Interviewer: A phenylalanine juts from a loop of our target, a signaling protein from Lactobacillus delbrueckii, and the binder is a nanobody modelled against it.

The target sequence: MQEKEELKQYLIDHLDEAIEKHYLQVYYQPVIRTLTGRLCGAEALIRWIDPVKGFLSPDDFSPLFEEMNLSYKVDRYVIQEVTQGLRGRIDKGILQ

The starting nanobody, numbered sequentially rather than by an antibody scheme: QVQLVETGGGLVQPGGSLRLSCAASGFNFDDYLFGWARQVPGKGLEWVSYILDNGKTIYQDSVKGRFTISRDNAKSTVYLQMNSLKPEDTAVYYCATTSPYSDSGGEDVSWGQGTQVTVSS

In silico complex, binder last:
Amino acid sequence: MQEKEELKQYLIDHLDEAIEKHYLQVYYQPVIRTLTGRLCGAEALIRWIDPVKGFLSPDDFSPLFEEMNLSYKVDRYVIQEVTQGLRGRIDKGILQ
Amino acid sequence: QVQLVETGGGLVQPGGSLRLSCAASGFNFDDYLFGWARQVPGKGLEWVSYILDNGKTIYQDSVKGRFTISRDNAKSTVYLQMNSLKPEDTAVYYCATTSPYSDSGGEDVSWGQGTQVTVSS
Repeated sequence: MQEKEELKQYLIDHLDEAIEKHYLQVYYQPVIRTLTGRLCGAEALIRWIDPVKGFLSPDDFSPLFEEMNLSYKVDRYVIQEVTQGLRGRIDKGILQ
Repeated sequence: QVQLVETGGGLVQPGGSLRLSCAASGFNFDDYLFGWARQVPGKGLEWVSYILDNGKTIYQDSVKGRFTISRDNAKSTVYLQMNSLKPEDTAVYYCATTSPYSDSGGEDVSWGQGTQVTVSS
């Protein structure tokens, strides 16, 4: 109980740094049409790799930031990262 | 069947250097994230450094500028170059890995068996 509350406070206090230093990472899981085998989209997965807390579970931070009305910071970061990532993949011809 | 084997530990004087290696097998190395953690005598486990699949590195403050993590995807090996070693760096060093694509959201961490680093006069 106390350790979980300390983790919550840590995450709240370090979200801005995690965004600034890219401890939040966006990964893309392709969505493939079963019948054709062709790429039909991508799902964004969010991971937090923290210099102190290690590989953090999304279950620890996503619901917390929803509760604390901090999700808009994460959503904005994800949109920026996804847009930048999709641009690179379009330029390389990965998305067709 | 993730397997991680650390080597390169030993005894070194303060100010010295060591290079740790972590040889990985049993999975698609290129897609995995890697880290080094250490168990300091009388203390809990603490994370030291990470290298992501895209090559980004992350360091705890106490080792920045002294330690360098790197990966060689062709050899399926992660390295930790440790320079300017101090007595407080004495610990068992563990290589760790996880997939960012796992159903557990990266929570499933696989560990090596560890290698002892001792920094003493």

How do they meet?

Designer: That residue is target F55, surrounded by binder L33, W47, Y50 and T98. Every structure and binding effect here is a computed prediction, not a measurement. Each variant is compared with the parent sequence, the best design so far.

Interviewer: Binder G35, in CDR1, grazes target F55. If the parent sequence acquires G35R, which way does binding move?

Designer: Sharply downward, the prediction says, with no reliable pose. Arginine probably cannot fit where glycine sits.

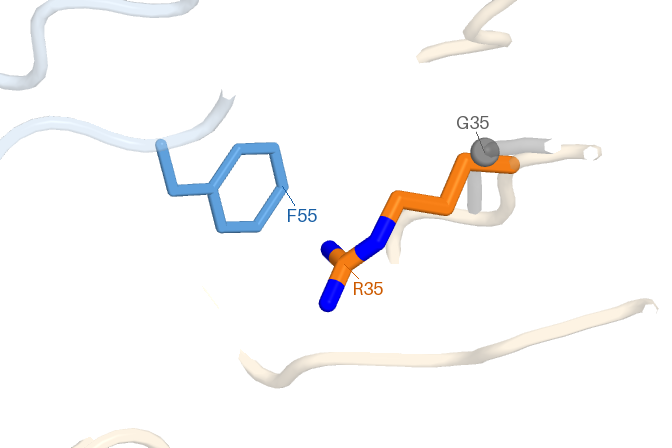
G35R beside target F55, with the old residue gray, the new one orange and target residues blue. These views use one predicted model apiece and draw its polar contacts as dashes; the text goes by what most predictions agree on, which may be fewer bonds.

Interviewer: In CDR2, binder D53 rests against target Y27 and hydrogen-bonds to it. Does D53F retain less affinity?

Designer: Yes, far less is predicted, and the binding mode becomes uncertain. A phenyl ring adds bulk and cannot make that bond, which may explain it.

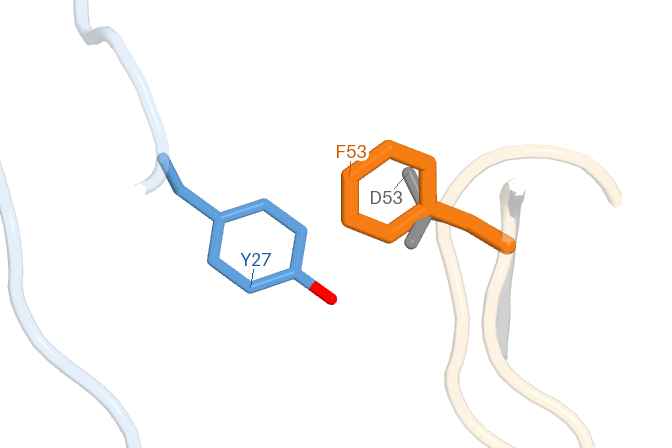
D53F with target Y27.

Interviewer: Binder N54 brushes target Q25, while Y101 in CDR3 leans on target Y27. Do N54D and Y101F together favor or disfavor the complex?

Designer: They are predicted to favor it, and both carry forward. Binder D54 forms a salt bridge with target R89, F101 contacts target Y27, I90 and D91, and binder Y50 gains a hydrogen bond to the target's P51 backbone. Charge pairing and better ring packing could each contribute.

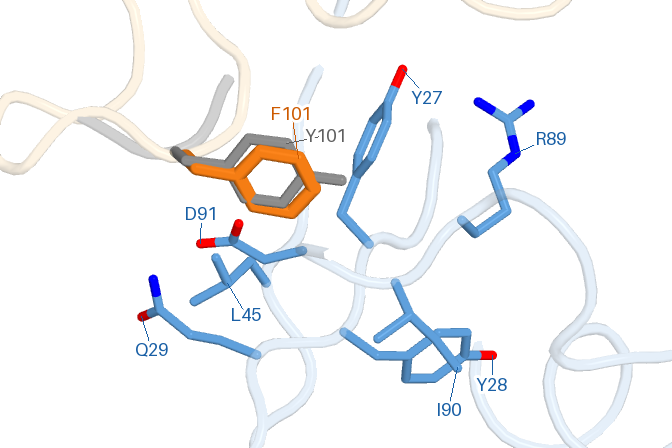
Y101F among target Y27, R89, I90 and D91.

Interviewer: Binder K56, in CDR2, hydrogen-bonds to the target's K21 backbone and lies against its H22. Does K56H disrupt association?

Designer: Yes, modelled association weakens, so lysine stays. Histidine only skims target K21, H22 and Q25, probably lacking the reach for that bond.

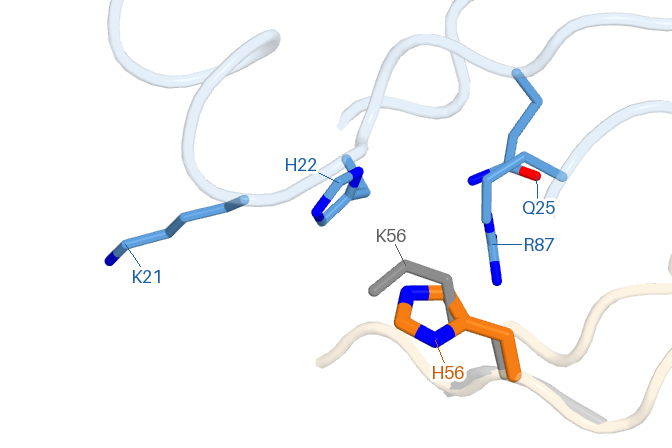
K56H near target K21, H22 and Q25.

Interviewer: Binder D53 and D54 now both pair with target R89, and D53 still holds target Y27. Does D53T with D54Y improve or spoil binding?

Designer: It is expected to spoil it badly, leaving no dependable pose. Removing both negative charges beside the arginine is a plausible cause, though the edits cannot be separated.

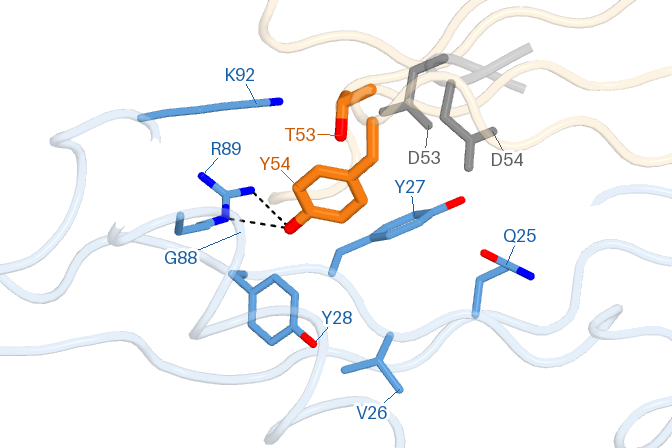
D53T and D54Y with target Q25, Y27 and R89.

Interviewer: Binder D103, in CDR3, has no lasting target contact. How does D103S affect affinity?

Designer: Computed affinity is about the same, and the parent sequence stands. Serine finds no steady partner either, so this side chain seems to matter little.

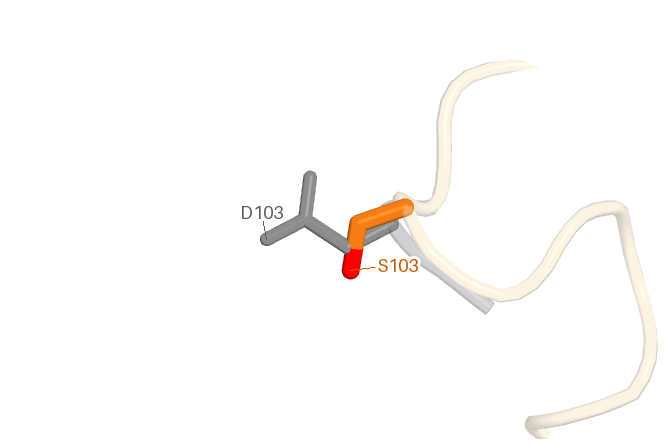
D103S, with no target residue close enough to draw.

Interviewer: Back at binder G35, on the edge of target F55, where would G35D send binding?

Designer: Far downward, by prediction, with no settled placement. Even aspartate may be too large, and burying its charge beside a ring would be costly.

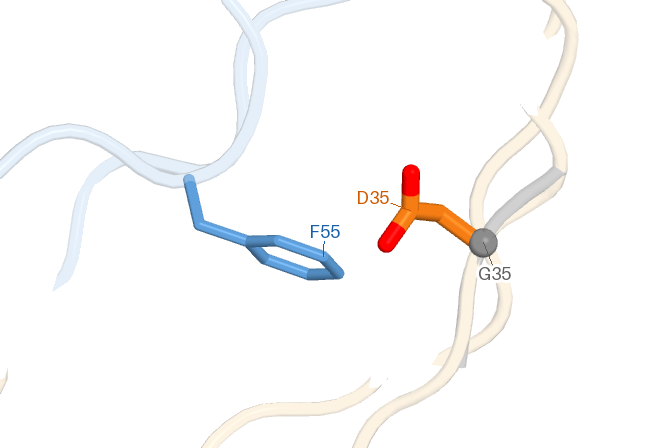
G35D with target F55.

Interviewer: Binder E107, in CDR3, touches target S57 and sits near the similarly charged target D60. Does E107M hold less affinity?

Designer: Yes, much less is expected, and no trustworthy pose emerges. Removing a repulsion might have helped, so the contacts do not readily explain this.

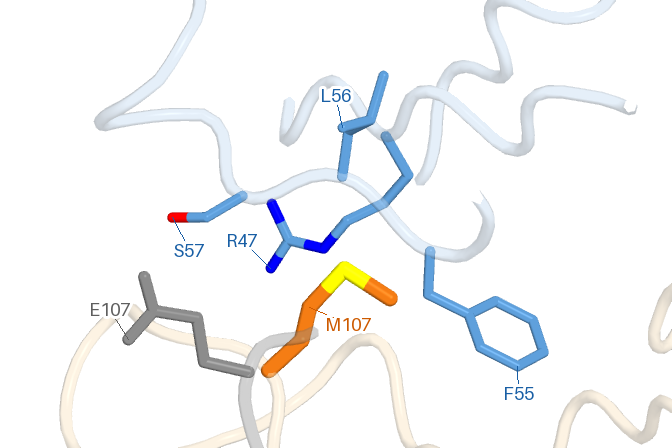
E107M near target R47, F55, L56 and S57.

Interviewer: In CDR3, binder P100 meets target Y27 and bonds through its backbone to target R47; F101 touches target Y27, I90 and D91. Is the complex favored by P100Y with F101Y?

Designer: It is strongly disfavored in the prediction, with no convincing arrangement. Adjacent tyrosines may crowd or reshape the loop, but neither can be singled out.

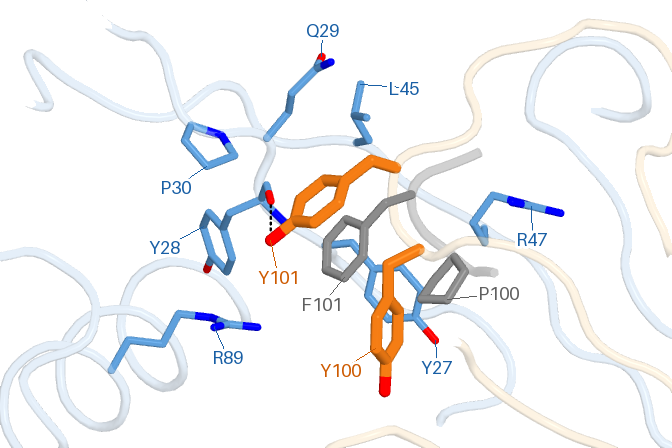
P100Y and F101Y with target Y27, L45 and R47.

Interviewer: Binder Y50, in CDR2, covers target I49, D50, P51, G54 and F55, hydrogen-bonding to that loop's backbone. Does Y50V disrupt association?

Designer: Yes, severely, as modelled, and the nanobody cannot be placed with confidence. Valine is probably too short to span the loop.

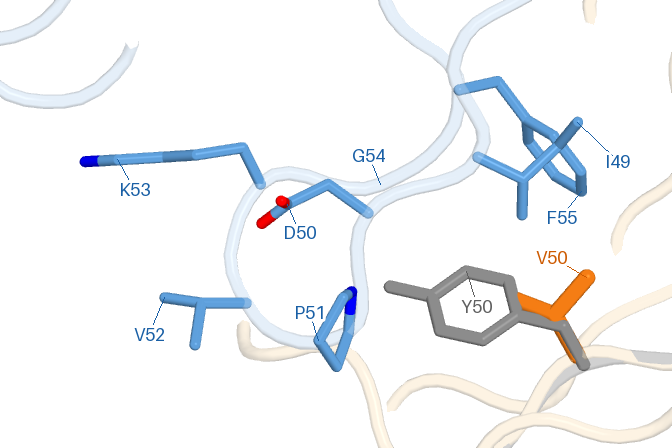
Y50V against the target loop from I49 to F55.

Interviewer: In CDR2, binder L52 sits on target Q25 and I49, and D54 pairs with target R89. Do L52R and D54E improve or spoil binding?

Designer: Predicted binding suffers greatly, with no clear pose. Glutamate keeps the charge but changes the reach, while arginine puts a charge against a nonpolar side chain; either could be responsible.

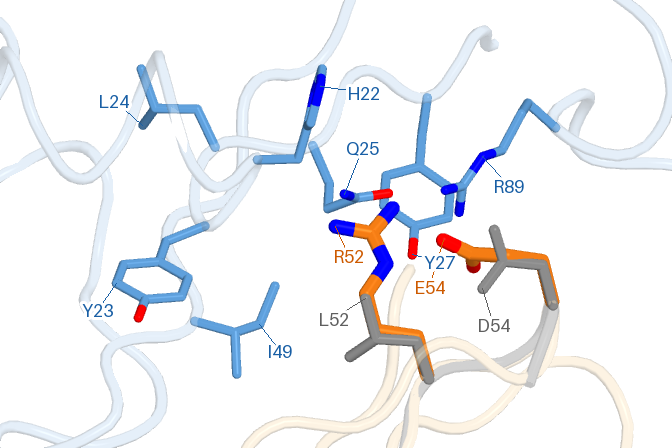
L52R and D54E with target Q25, I49 and R89.

Interviewer: Binder F101 contacts target Y27, I90 and D91. What does F101Y alone do to affinity?

Designer: Computed affinity decreases. Tyrosine keeps only target Y27, suggesting its hydroxyl fits poorly here. This supports a contribution from phenylalanine to the earlier paired gain.

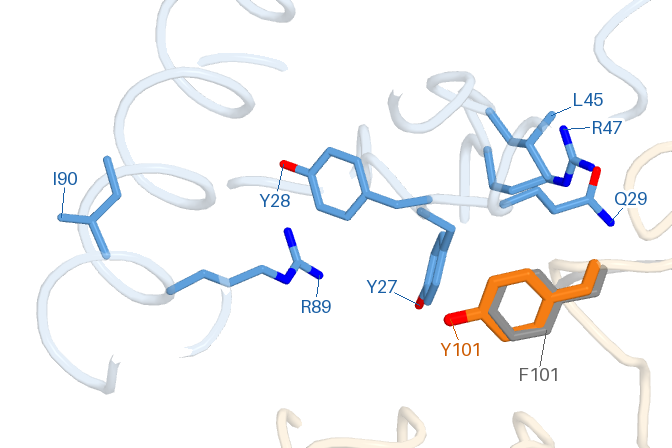
F101Y among target Y27, L45 and I90.

Interviewer: Binder Y50 lies across the target loop, bonding to its backbone at D50, P51 and G54. Which way does Y50F move binding?

Designer: Upward, in the prediction, and it joins the parent sequence. F50 loses those bonds but keeps the packing, while the binder's S102 backbone gains a hydrogen bond to target R47. Given the valine result, the ring seems to be what matters; the hydroxyl's bonds may not repay the cost of shedding water.

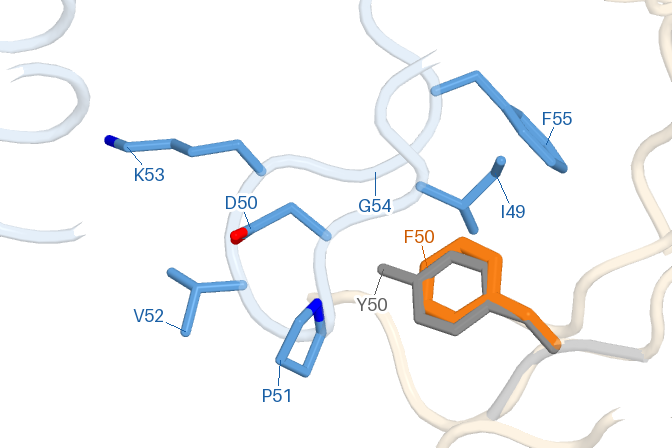
Y50F with target I49, D50, P51, G54 and F55.

Interviewer: Binder P100 has its contact with target Y27 and backbone bond to target R47. Does P100V retain less affinity?

Designer: Yes, less is predicted. Valine keeps both, the binder's S99 backbone bonds to target R47, and F101 trades target Y27 for Q29. But binder D54 loses its salt bridge and K56 its hydrogen bond. Proline's rigidity may keep the wider interface aligned.

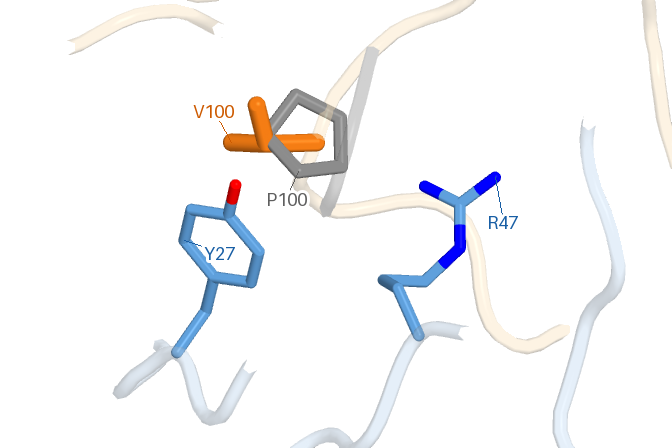
P100V with target Y27 and R47.

Interviewer: Binder G35 scarcely reaches target F55. Does the nonpolar G35L favor or disfavor the complex?

Designer: The modelled complex is heavily disfavored and has no reliable geometry. Positive, negative and nonpolar replacements all fare badly, which points to lack of room.

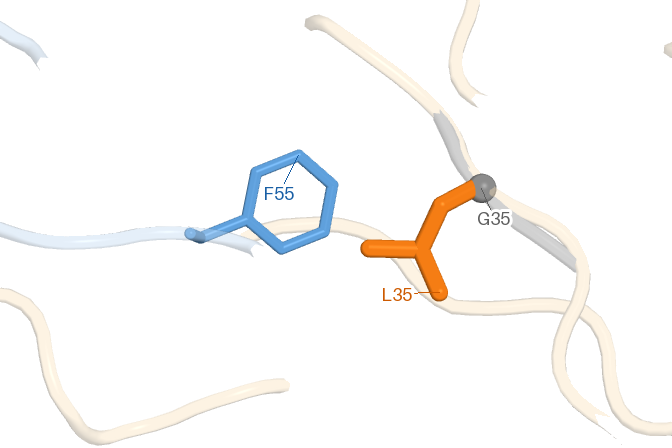
G35L with target F55.

Interviewer: Binder L52 contacts target Q25 and I49, and F101 meets target Y27, I90 and D91. Do L52N and F101V disrupt association?

Designer: Yes, the expected loss is large, and the pose is unresolved. Both edits reduce nonpolar surface, a likely cause, though their shares are unknown.

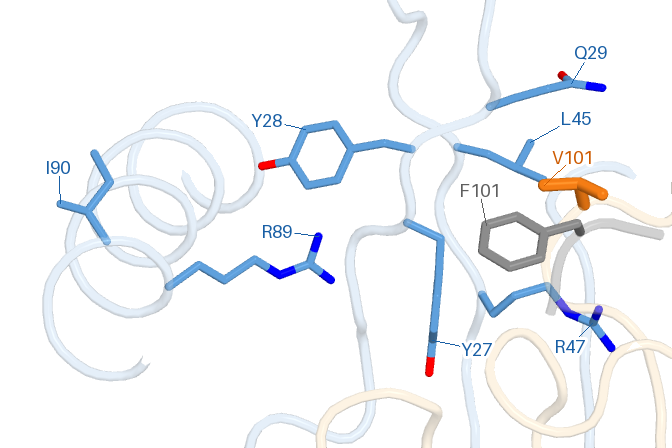
F101V near target Y27, L45 and I90.

Interviewer: With binder L52 still on target Q25 and I49, does L52E alone improve or spoil binding?

Designer: It is predicted to spoil it severely, with no credible placement. A carboxylate probably suits target I49 poorly, consistent with the paired variants that put polar residues here.

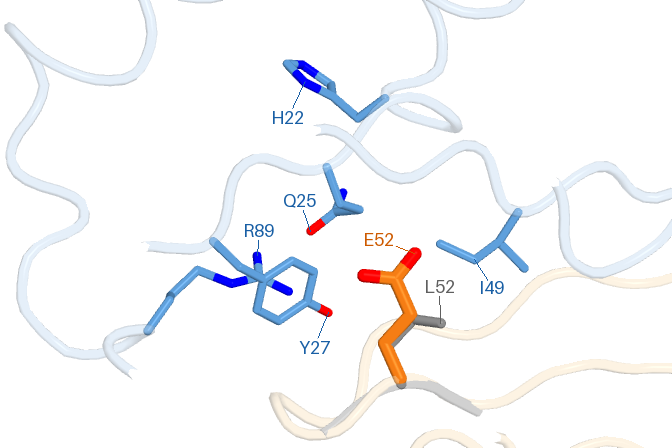
L52E with target Q25, Y27 and I49.

Interviewer: Binder S104, in CDR3, just brushes target S57. How do you assess S104F?

Designer: Predicted affinity increases, and the edit is kept. F104 nestles against target R47, I49, F55, L56 and S57, and the binder's D103 backbone gains a hydrogen bond to target S57. The ring apparently covers a surface that serine cannot reach.

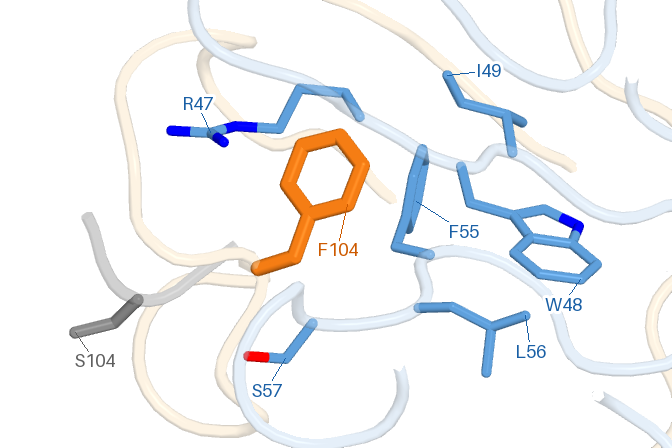
S104F with target R47, I49, F55, L56 and S57.

Interviewer: Binder T98, also in CDR3, touches target F55, and F104 covers that same patch. Where does binding go with T98G and F104S?

Designer: Steeply downward, as computed. Glycine makes no steady contact and serine only grazes target S57. Binder D54 also loses target R89, and F101 loses its contacts with target L45 and D91. Thinner packing around target F55 may let the whole nanobody shift.

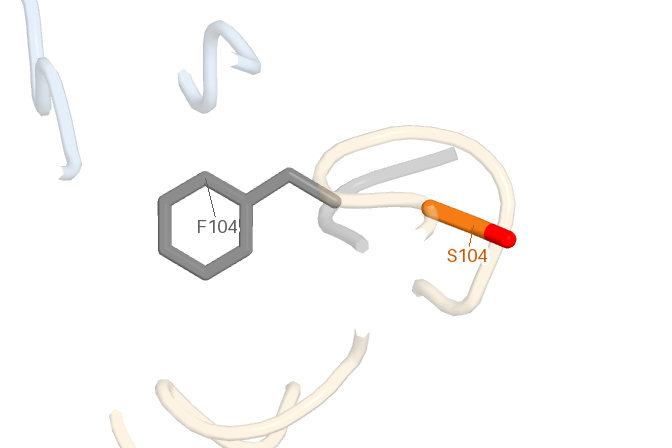
F104S, with no target residue close enough to draw.

Interviewer: Which design comes out best overall?

Designer: The one carrying Y50F, N54D, Y101F and S104F. Its modelled interface is confident, and its predicted binding is far better than the start's.

Its sequence: QVQLVETGGGLVQPGGSLRLSCAASGFNFDDYLFGWARQVPGKGLEWVSFILDDGKTIYQDSVKGRFTISRDNAKSTVYLQMNSLKPEDTAVYYCATTSPFSDFGGEDVSWGQGTQVTVSS

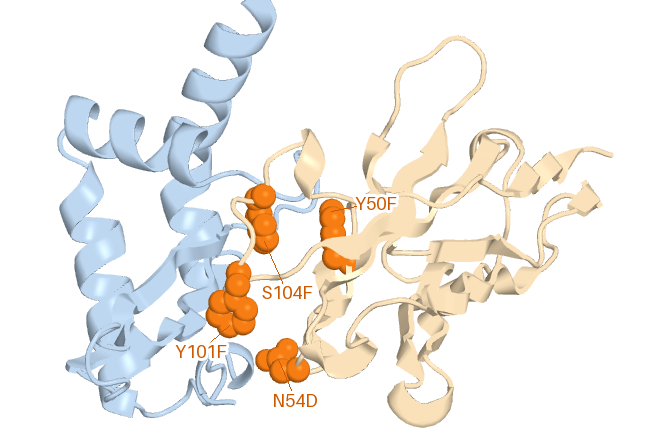
The whole final complex, with the target pale blue, the binder pale orange and side chains that differ from the start as orange spheres.

Interviewer: What does this target want from a binder?

Designer: The predictions favor a largely nonpolar cover over target I49 and F55: phenylalanines at binder positions 50 and 104, alongside L33, W47, L52, I58 and T98. Around target Y27 and R89, they favor binder aspartates at 53 and 54, a rigid proline at 100 and phenylalanine at 101. They also prefer binder K56, reaching the target backbone, and E107, for unclear reasons.

They argue against adding a side chain at binder position 35, putting charge at 52, removing the ring at 50, or keeping a ring hydroxyl at 50 or 101.